The target is a peroxiredoxin from Chloroflexota.

Target sequence: MSAEVGQSAPELTAINNERQPVTLADLKGKTTVLVFFPGAFTGGCQEEACTFRDALAEYNDLGAQVYGVSVDSFFAQDAFIGANDLNFPFLSDYSRKTIEDYGIAVNDFAGMPGYTTSTRAVFVIDSEGTLRYKVAVAPTEQPDFDEIKNAVSQIK

Starting minibinder sequence: GFSDKELRRKAYEVFKYLRDGDRKGAIKLVKKVHKKATPKEQSLLFFYLNYFFDRWLENPDYEDEESQ

Co-folded model of the target and the binder:
Amino acid sequence: MSAEVGQSAPELTAINNERQPVTLADLKGKTTVLVFFPGAFTGGCQEEACTFRDALAEYNDLGAQVYGVSVDSFFAQDAFIGANDLNFPFLSDYSRKTIEDYGIAVNDFAGMPGYTTSTRAVFVIDSEGTLRYKVAVAPTEQPDFDEIKNAVSQIK
Amino acid sequence: GFSDKELRRKAYEVFKYLRDGDRKGAIKLVKKVHKKATPKEQSLLFFYLNYFFDRWLENPDYEDEESQ
């Protein structure tokens, strides 16, 4: 288990859509909600992303920033954001290093030999970089959004 | 809907906009394609964008022959 509640969150090794690296240090100072999904091409990802889009003001009012994370290229992420009018940033883990470090990598995804992506997961990291909440669900399921919001609300 | 060839061509056009830094052009085309596409075609659009990205990383001069 590479990501444990109560311990420092694993490092981010990801690229934003301005082609710049983003690390955990860049995110410190605010509560961060990392929303991992298997990929823009998979079912359920639009629904999840749109749910976070519609709730973004609530997360921001709680002092939290939301980032989508997937192994998609930042090109596919830009297209996904545009297609769904999403209002929060995405980080590309096209190297797969972040999903390995967070312990959520799934090999041979959907019967595709050699294709590694993440399961559907949400991590809540406090302003000092400590992991406060995590959930992982099957790709065909959605996380409990009320549970996530509650976890964020309990962080000072 | 789209035939497989049409969708690949549209995805390649979107990829070219993004490769060349024209995010506005890419988003305009993506919205047109996405609005007409079935859920499976929407998924395939994004799959092709990742596919073209991988080819471009391996070879910056990559051109998609099936989209010519």

All structures and effects described here are computed predictions rather than measurements, and real binding may differ.

## Variant 1: F46K

Versus the starting design, the F46K variant is predicted to be a much weaker binder. Binder Phe46, on helix 3, rests against target Ala40, Phe41, Ala79 and Phe80, whereas the lysine variant cannot be placed reliably on the target. The likely cost is that of burying a charge in a nonpolar patch while giving up aromatic packing. The starting design remains the running best.

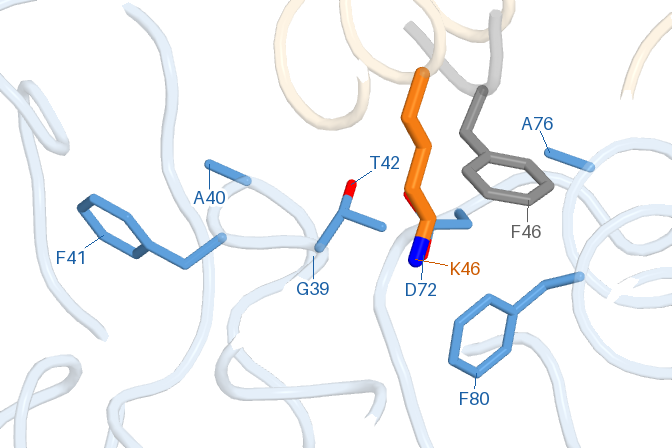
F46K, with the old side chain in gray, the new one in orange and target residues, including Ala40, Phe41 and Phe80, in blue. Each close-up shows one of several predicted models, with close polar atoms joined by dashes; the text counts only contacts that most of the models share.

## Variant 2: F53H

Per the model, F53H probably impairs recognition of the target. Binder Phe53, on helix 3, contacts target Ser73, Phe74, Phe75 and Tyr94. Histidine keeps all but Phe74, suggesting that a smaller, more polar ring fills this aromatic site less well. Binder Asp54 gains a hydrogen bond to target Tyr94, while binder Leu18 loses its backbone hydrogen bond to target Arg19. The mutation is not kept.

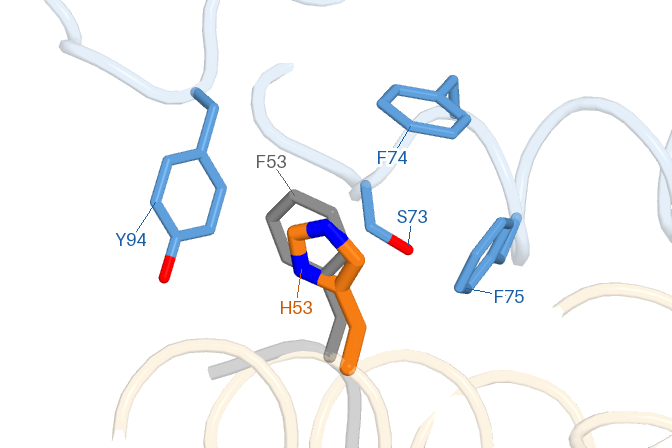
F53H beside target Ser73, Phe74, Phe75 and Tyr94.

## Variant 3: Q42L

The expected effect of Q42L, relative to the running best, is a large reduction in binding. Binder Gln42, on helix 3, only grazes target Gln46, yet leucine leaves the complex without a dependable arrangement. So marginal a contact does not explain the size of the loss. Gln42 stays in the binder.

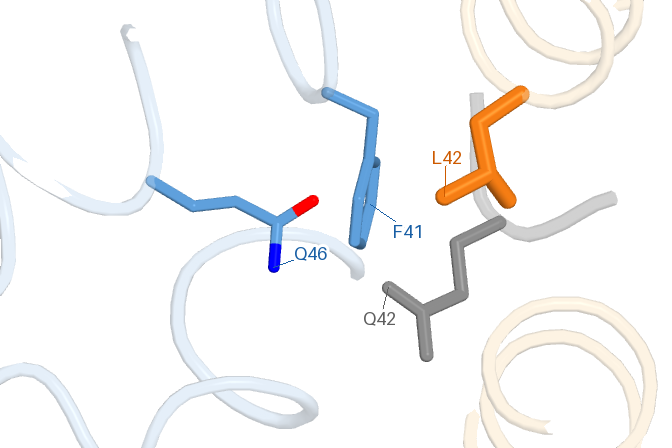
Q42L near target Phe41 and Gln46.

## Variant 4: L18V+K31E

Relative to the running best, L18V+K31E is predicted to make the design a far poorer binder. Binder Leu18, on helix 1, lies against target Phe75 and Asp78 and makes a backbone hydrogen bond to target Arg19. Binder Lys31, on helix 2, forms a salt bridge with target Asp85. The variant has no well-defined binding mode. Valine has less reach than leucine, and glutamate may repel the aspartate, but the two effects cannot be separated. Both mutations are dropped.

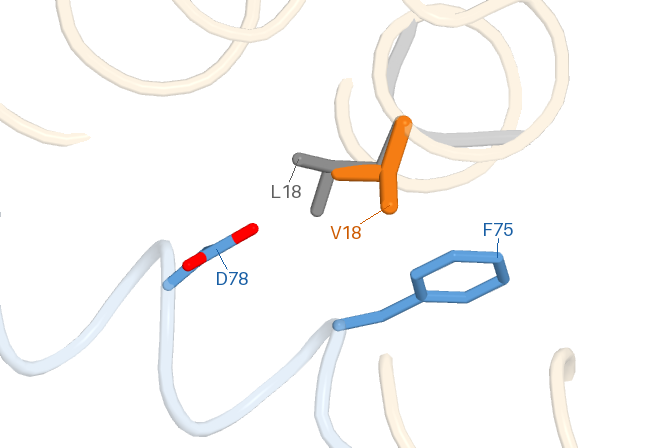
L18V near target Phe75 and Asp78, with the variant superimposed on the earlier design's pose.

## Variant 5: L18I+F53Q

Modeled next is L18I+F53Q, which appears to impair binding severely. Binder Leu18 and Phe53 both touch target Phe75 in the running best, and no reliable complex emerges once they are replaced. Isoleucine branches closer to the backbone and glutamine has no ring, so the pair may disrupt packing around that target residue from two directions. Neither can be blamed individually, and neither is kept.

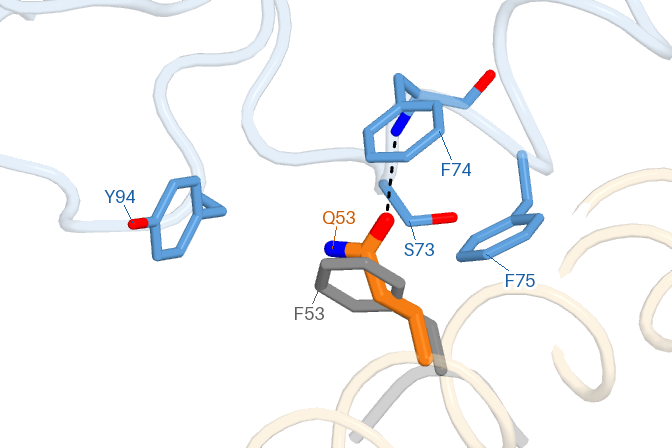
F53Q beside target Ser73, Phe74, Phe75 and Tyr94.

## Variant 6: V14I+F46Y

V14I+F46Y improves computed binding to the target. Binder position 14, on helix 1, has no persistent target contact as either residue. Binder Tyr46 covers the same target residues as phenylalanine did, Ala40, Phe41, Ala79 and Phe80, preserving the ring that lysine lacked while adding a hydroxyl. The backbone hydrogen bond from binder Leu18 to target Arg19 is lost. These contacts do not account for the gain, which this variant alone cannot assign to either mutation. Both enter the running best.

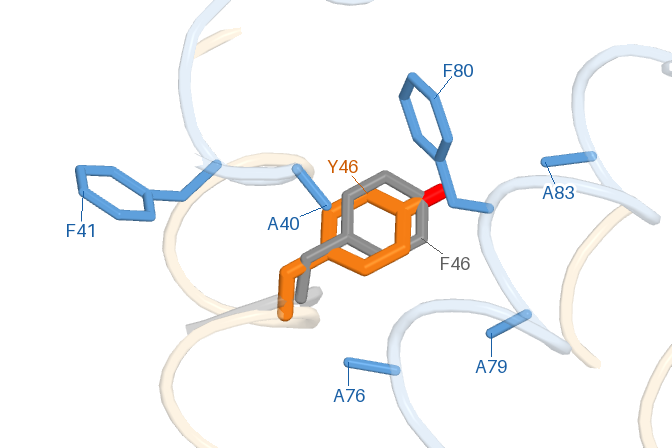
F46Y among target Ala40, Phe41, Ala79 and Phe80.

## Variant 7: N50L

Versus the running best, the N50L variant is expected to be much the weaker binder. Binder Asn50, on helix 3, hydrogen bonds to target Asp72 and Ser73, including the serine backbone. Leucine is similar in size, but its side chain can form none of these bonds, and the variant's placement becomes uncertain. This part of the target appears to need a polar partner, so the asparagine stays.

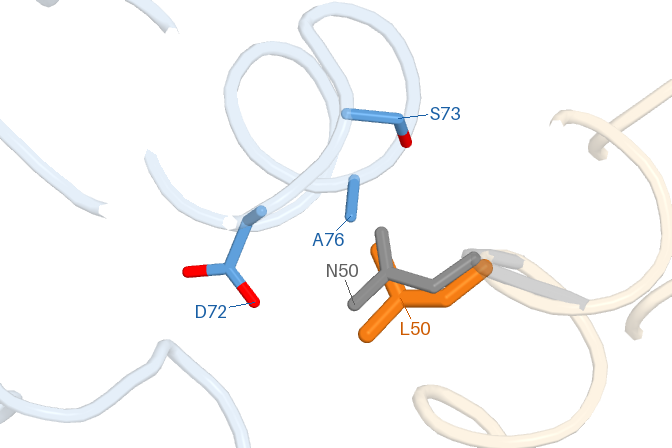
N50L near target Asp72, Ser73 and Ala76, with the variant superimposed on the earlier design's pose.

## Variant 8: R23L+S43N

Per the model, R23L+S43N probably causes a large loss of target recognition. Binder Arg23, on helix 2, forms salt bridges with target Glu18 and Asp78 and a hydrogen bond to the backbone of target Asn17. Leucine retains only packing against Asp78. Binder Ser43, on helix 3, touches target Phe41 and hydrogen bonds to its backbone, whereas asparagine lies against target Thr42 instead. Polar links thus vanish at both sites, and either loss could dominate. Binder Lys31 gains a contact with target Ala83, but the pair is discarded.

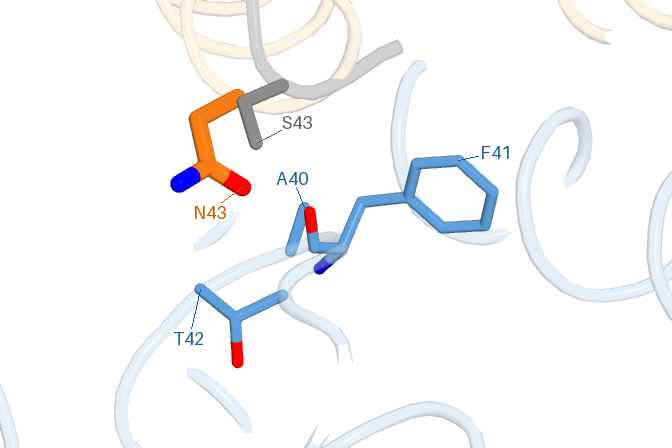
S43N beside target Ala40, Phe41 and Thr42.

## Variant 9: R23K+F53H

The predicted effect of R23K+F53H is to reduce binding relative to the running best. Binder Lys23 keeps the salt bridge with target Asp78 but not the links to target Asn17 and Glu18, perhaps because an amine engages fewer partners than arginine's broad guanidinium group. Binder His53 again misses target Phe74, while binder Asp54 picks up packing and a hydrogen bond with target Tyr94. Since F53H was unfavorable alone, the contribution of R23K is unresolved. Neither is carried forward.

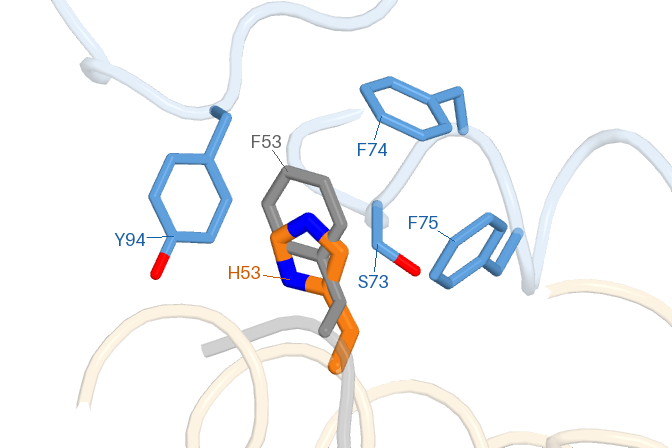
F53H with target Ser73, Phe74, Phe75 and Tyr94.

## Variant 10: F53L

Relative to the running best, F53L yields a far poorer binder in the prediction. Binder Leu53 touches target Phe75 and Ala76, giving up Ser73, Phe74 and Tyr94, and the binder shifts on the target. Binder Phe15, Val30 and His34 lose their respective contacts with target Phe75, Ala79 and Ala83, although binder Lys31 now reaches Ala83. Histidine was less damaging, which suggests that a flat ring matters here beyond hydrophobicity alone. Phenylalanine is retained.

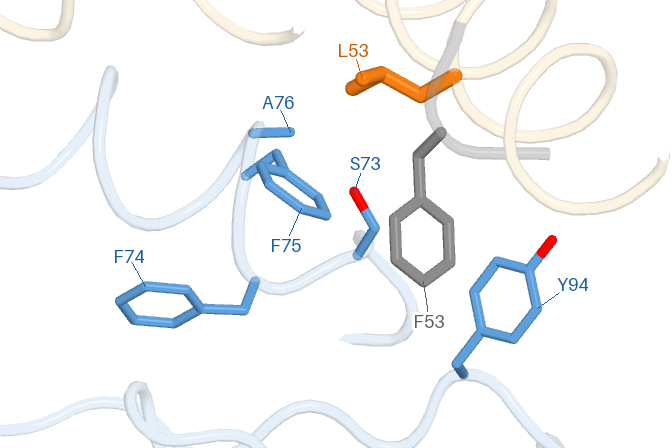
F53L among target Ser73, Phe74, Phe75, Ala76 and Tyr94.

## Variant 11: K31M

The mutation modeled here is K31M, and it appears to weaken binding sharply. Methionine is long and flexible like binder Lys31 but cannot form its salt bridge with target Asp85, and no convincing docked arrangement is found. This points to the positive charge as the useful feature, consistent with the earlier variant containing K31E. The running best is unchanged.

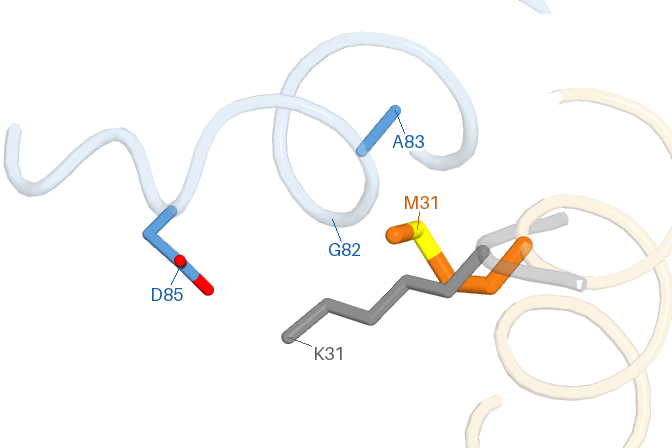
K31M near target Gly82, Ala83 and Asp85.

## Variant 12: H34F

H34F strengthens predicted binding to the target. Binder position 34, on helix 2, sits against target Ala83 before and after, and a nonpolar phenyl ring plausibly suits the alanine methyl group better than imidazole does. Binder Leu18 also regains its backbone hydrogen bond to target Arg19, and binder Lys31 adds a hydrogen bond to the backbone of target Gly82. This variant becomes the running best.

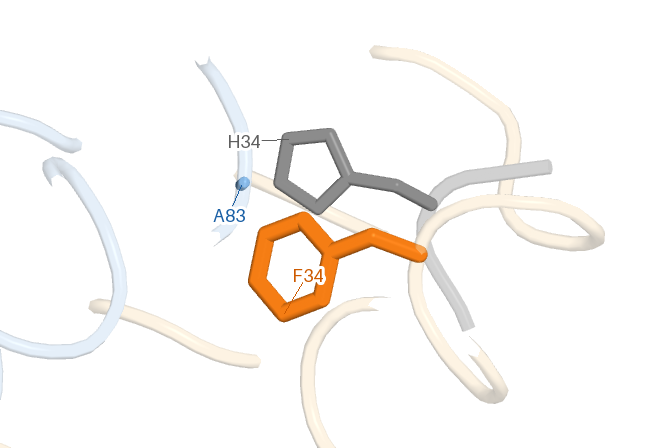
H34F beside target Ala83.

## Variant 13: V30T

Versus the running best, the V30T variant is predicted to be the weaker binder. Binder Val30, on helix 2, fits against target Ala79 and Ala83, which threonine only brushes. The hydrogen bond from binder Lys31 to target Gly82 also disappears. Because valine and threonine are similarly shaped, the likely cause is the exchange of a methyl for a hydroxyl opposite a nonpolar surface. Valine is kept.

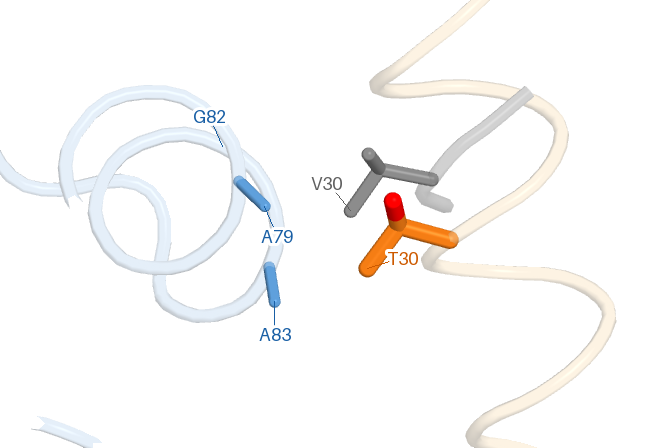
V30T near target Ala79, Gly82 and Ala83.

## Variant 14: Y46F

Per the model, Y46F probably impairs recognition of the target. Either ring contacts target Ala40, Phe41, Ala79 and Phe80, but the reversion costs binder Lys31 its hydrogen bond to target Gly82 and binder Trp56 its contact with target Arg19. With binder Ile14 still present, this comparison isolates the tyrosine hydroxyl as favorable, although the ring's own contacts do not reveal why. Tyrosine stays.

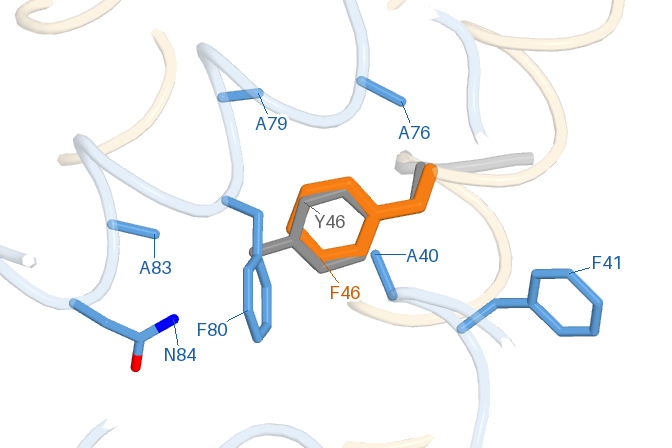
Y46F among target Ala40, Phe41, Ala79, Phe80 and Asn84.

## Variant 15: F53L+L57A

The expected effect of F53L+L57A is a steep fall in binding relative to the running best. Binder Phe53 and Leu57, one turn apart on helix 3, both contact target Tyr94, and with the smaller side chains the binder has no reliable position on the target. F53L was already very unfavorable alone, so the cost of L57A is unknown. Both are dropped.

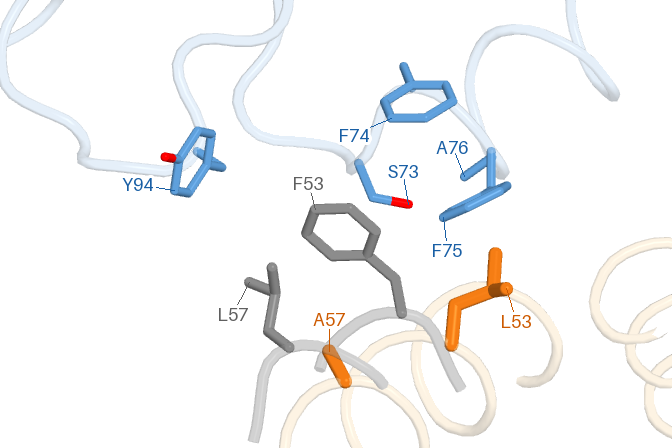
F53L+L57A near target Phe74, Phe75 and Tyr94.

## Variant 16: R23S

Relative to the running best, R23S is expected to make the design a poorer binder. Binder Arg23 lies against target Asp78 and forms a salt bridge with it, whereas serine scarcely reaches it. Binder Lys31 also loses its hydrogen bond to target Gly82, and binder Trp56 its contact with target Arg19. This single mutation suggests that a long, positive side chain suits the site, and arginine is retained.

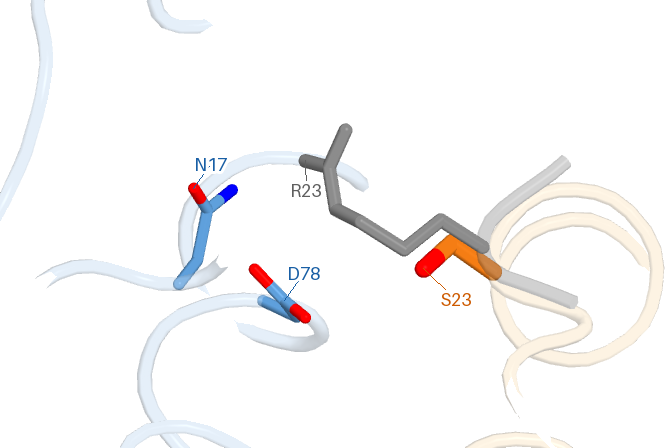
R23S near target Asn17 and Asp78.

## Variant 17: F47L

Modeled in this case is F47L, which appears to enhance binding to the target. Binder Phe47, on helix 3, makes no consistent target contact, whereas leucine settles against target Phe41. The smaller, more flexible side chain may fit where the ring did not, extending the packing that binder Ser43 and Tyr46 already provide there. The mutation joins the running best.

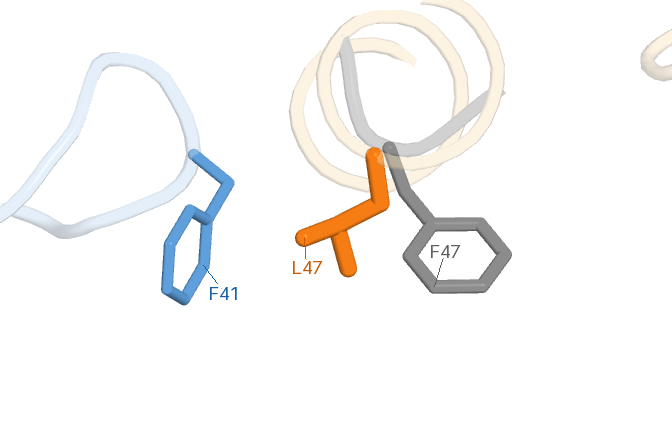
F47L beside target Phe41.

## Final design and target preferences

The best design overall carries V14I+H34F+F46Y+F47L. It is predicted to bind far better than the starting design, and its interface is modeled with confidence.

Final sequence: GFSDKELRRKAYEIFKYLRDGDRKGAIKLVKKVFKKATPKEQSLLYLYLNYFFDRWLENPDYEDEESQ

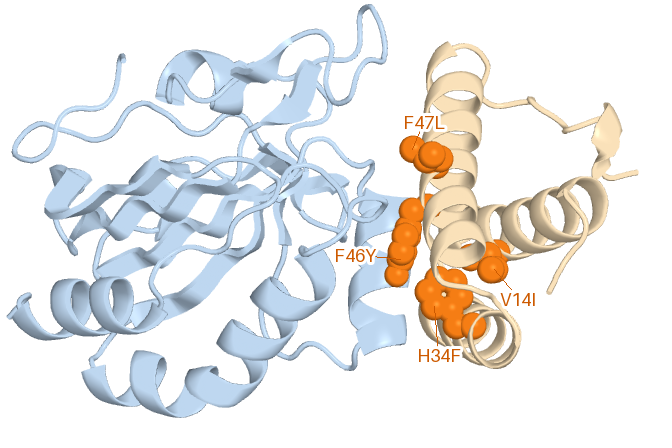
The final complex, with the target in pale blue, the binder in pale orange and side chains that differ from the start as orange spheres.

On binder helix 3, the predictions favor two aromatic residues flanking a polar one. Position 46 does best as tyrosine, against target Ala40, Phe41, Ala79 and Phe80, and position 53 as phenylalanine, against target Ser73, Phe74, Phe75 and Tyr94. Between them, binder Asn50 supplies hydrogen bonds to target Asp72 and Ser73. Leucine is preferred at binder position 47, beside target Phe41, and glutamine at 42 for reasons the contacts leave open.

On binder helix 2, the predictions favor positive charge at Arg23 and Lys31, opposite target Asp78 and Asp85, and nonpolar Val30 and Phe34 over the surface formed by target Ala79 and Ala83. Binder Leu18, Ser43 and Leu57 also lie in the interface but were changed only in pairs, so their individual requirements remain uncertain, as does any benefit of Ile14.

The changes to avoid, according to the predictions, are placing lysine at binder position 46, shrinking or removing the ring at 53, making 42 or 50 hydrophobic, adding a hydroxyl at 30, and removing the positive charge at 23 or 31. The favored changes refine side chains facing nonpolar target surface while keeping the aromatic anchors and their polar neighbors in place.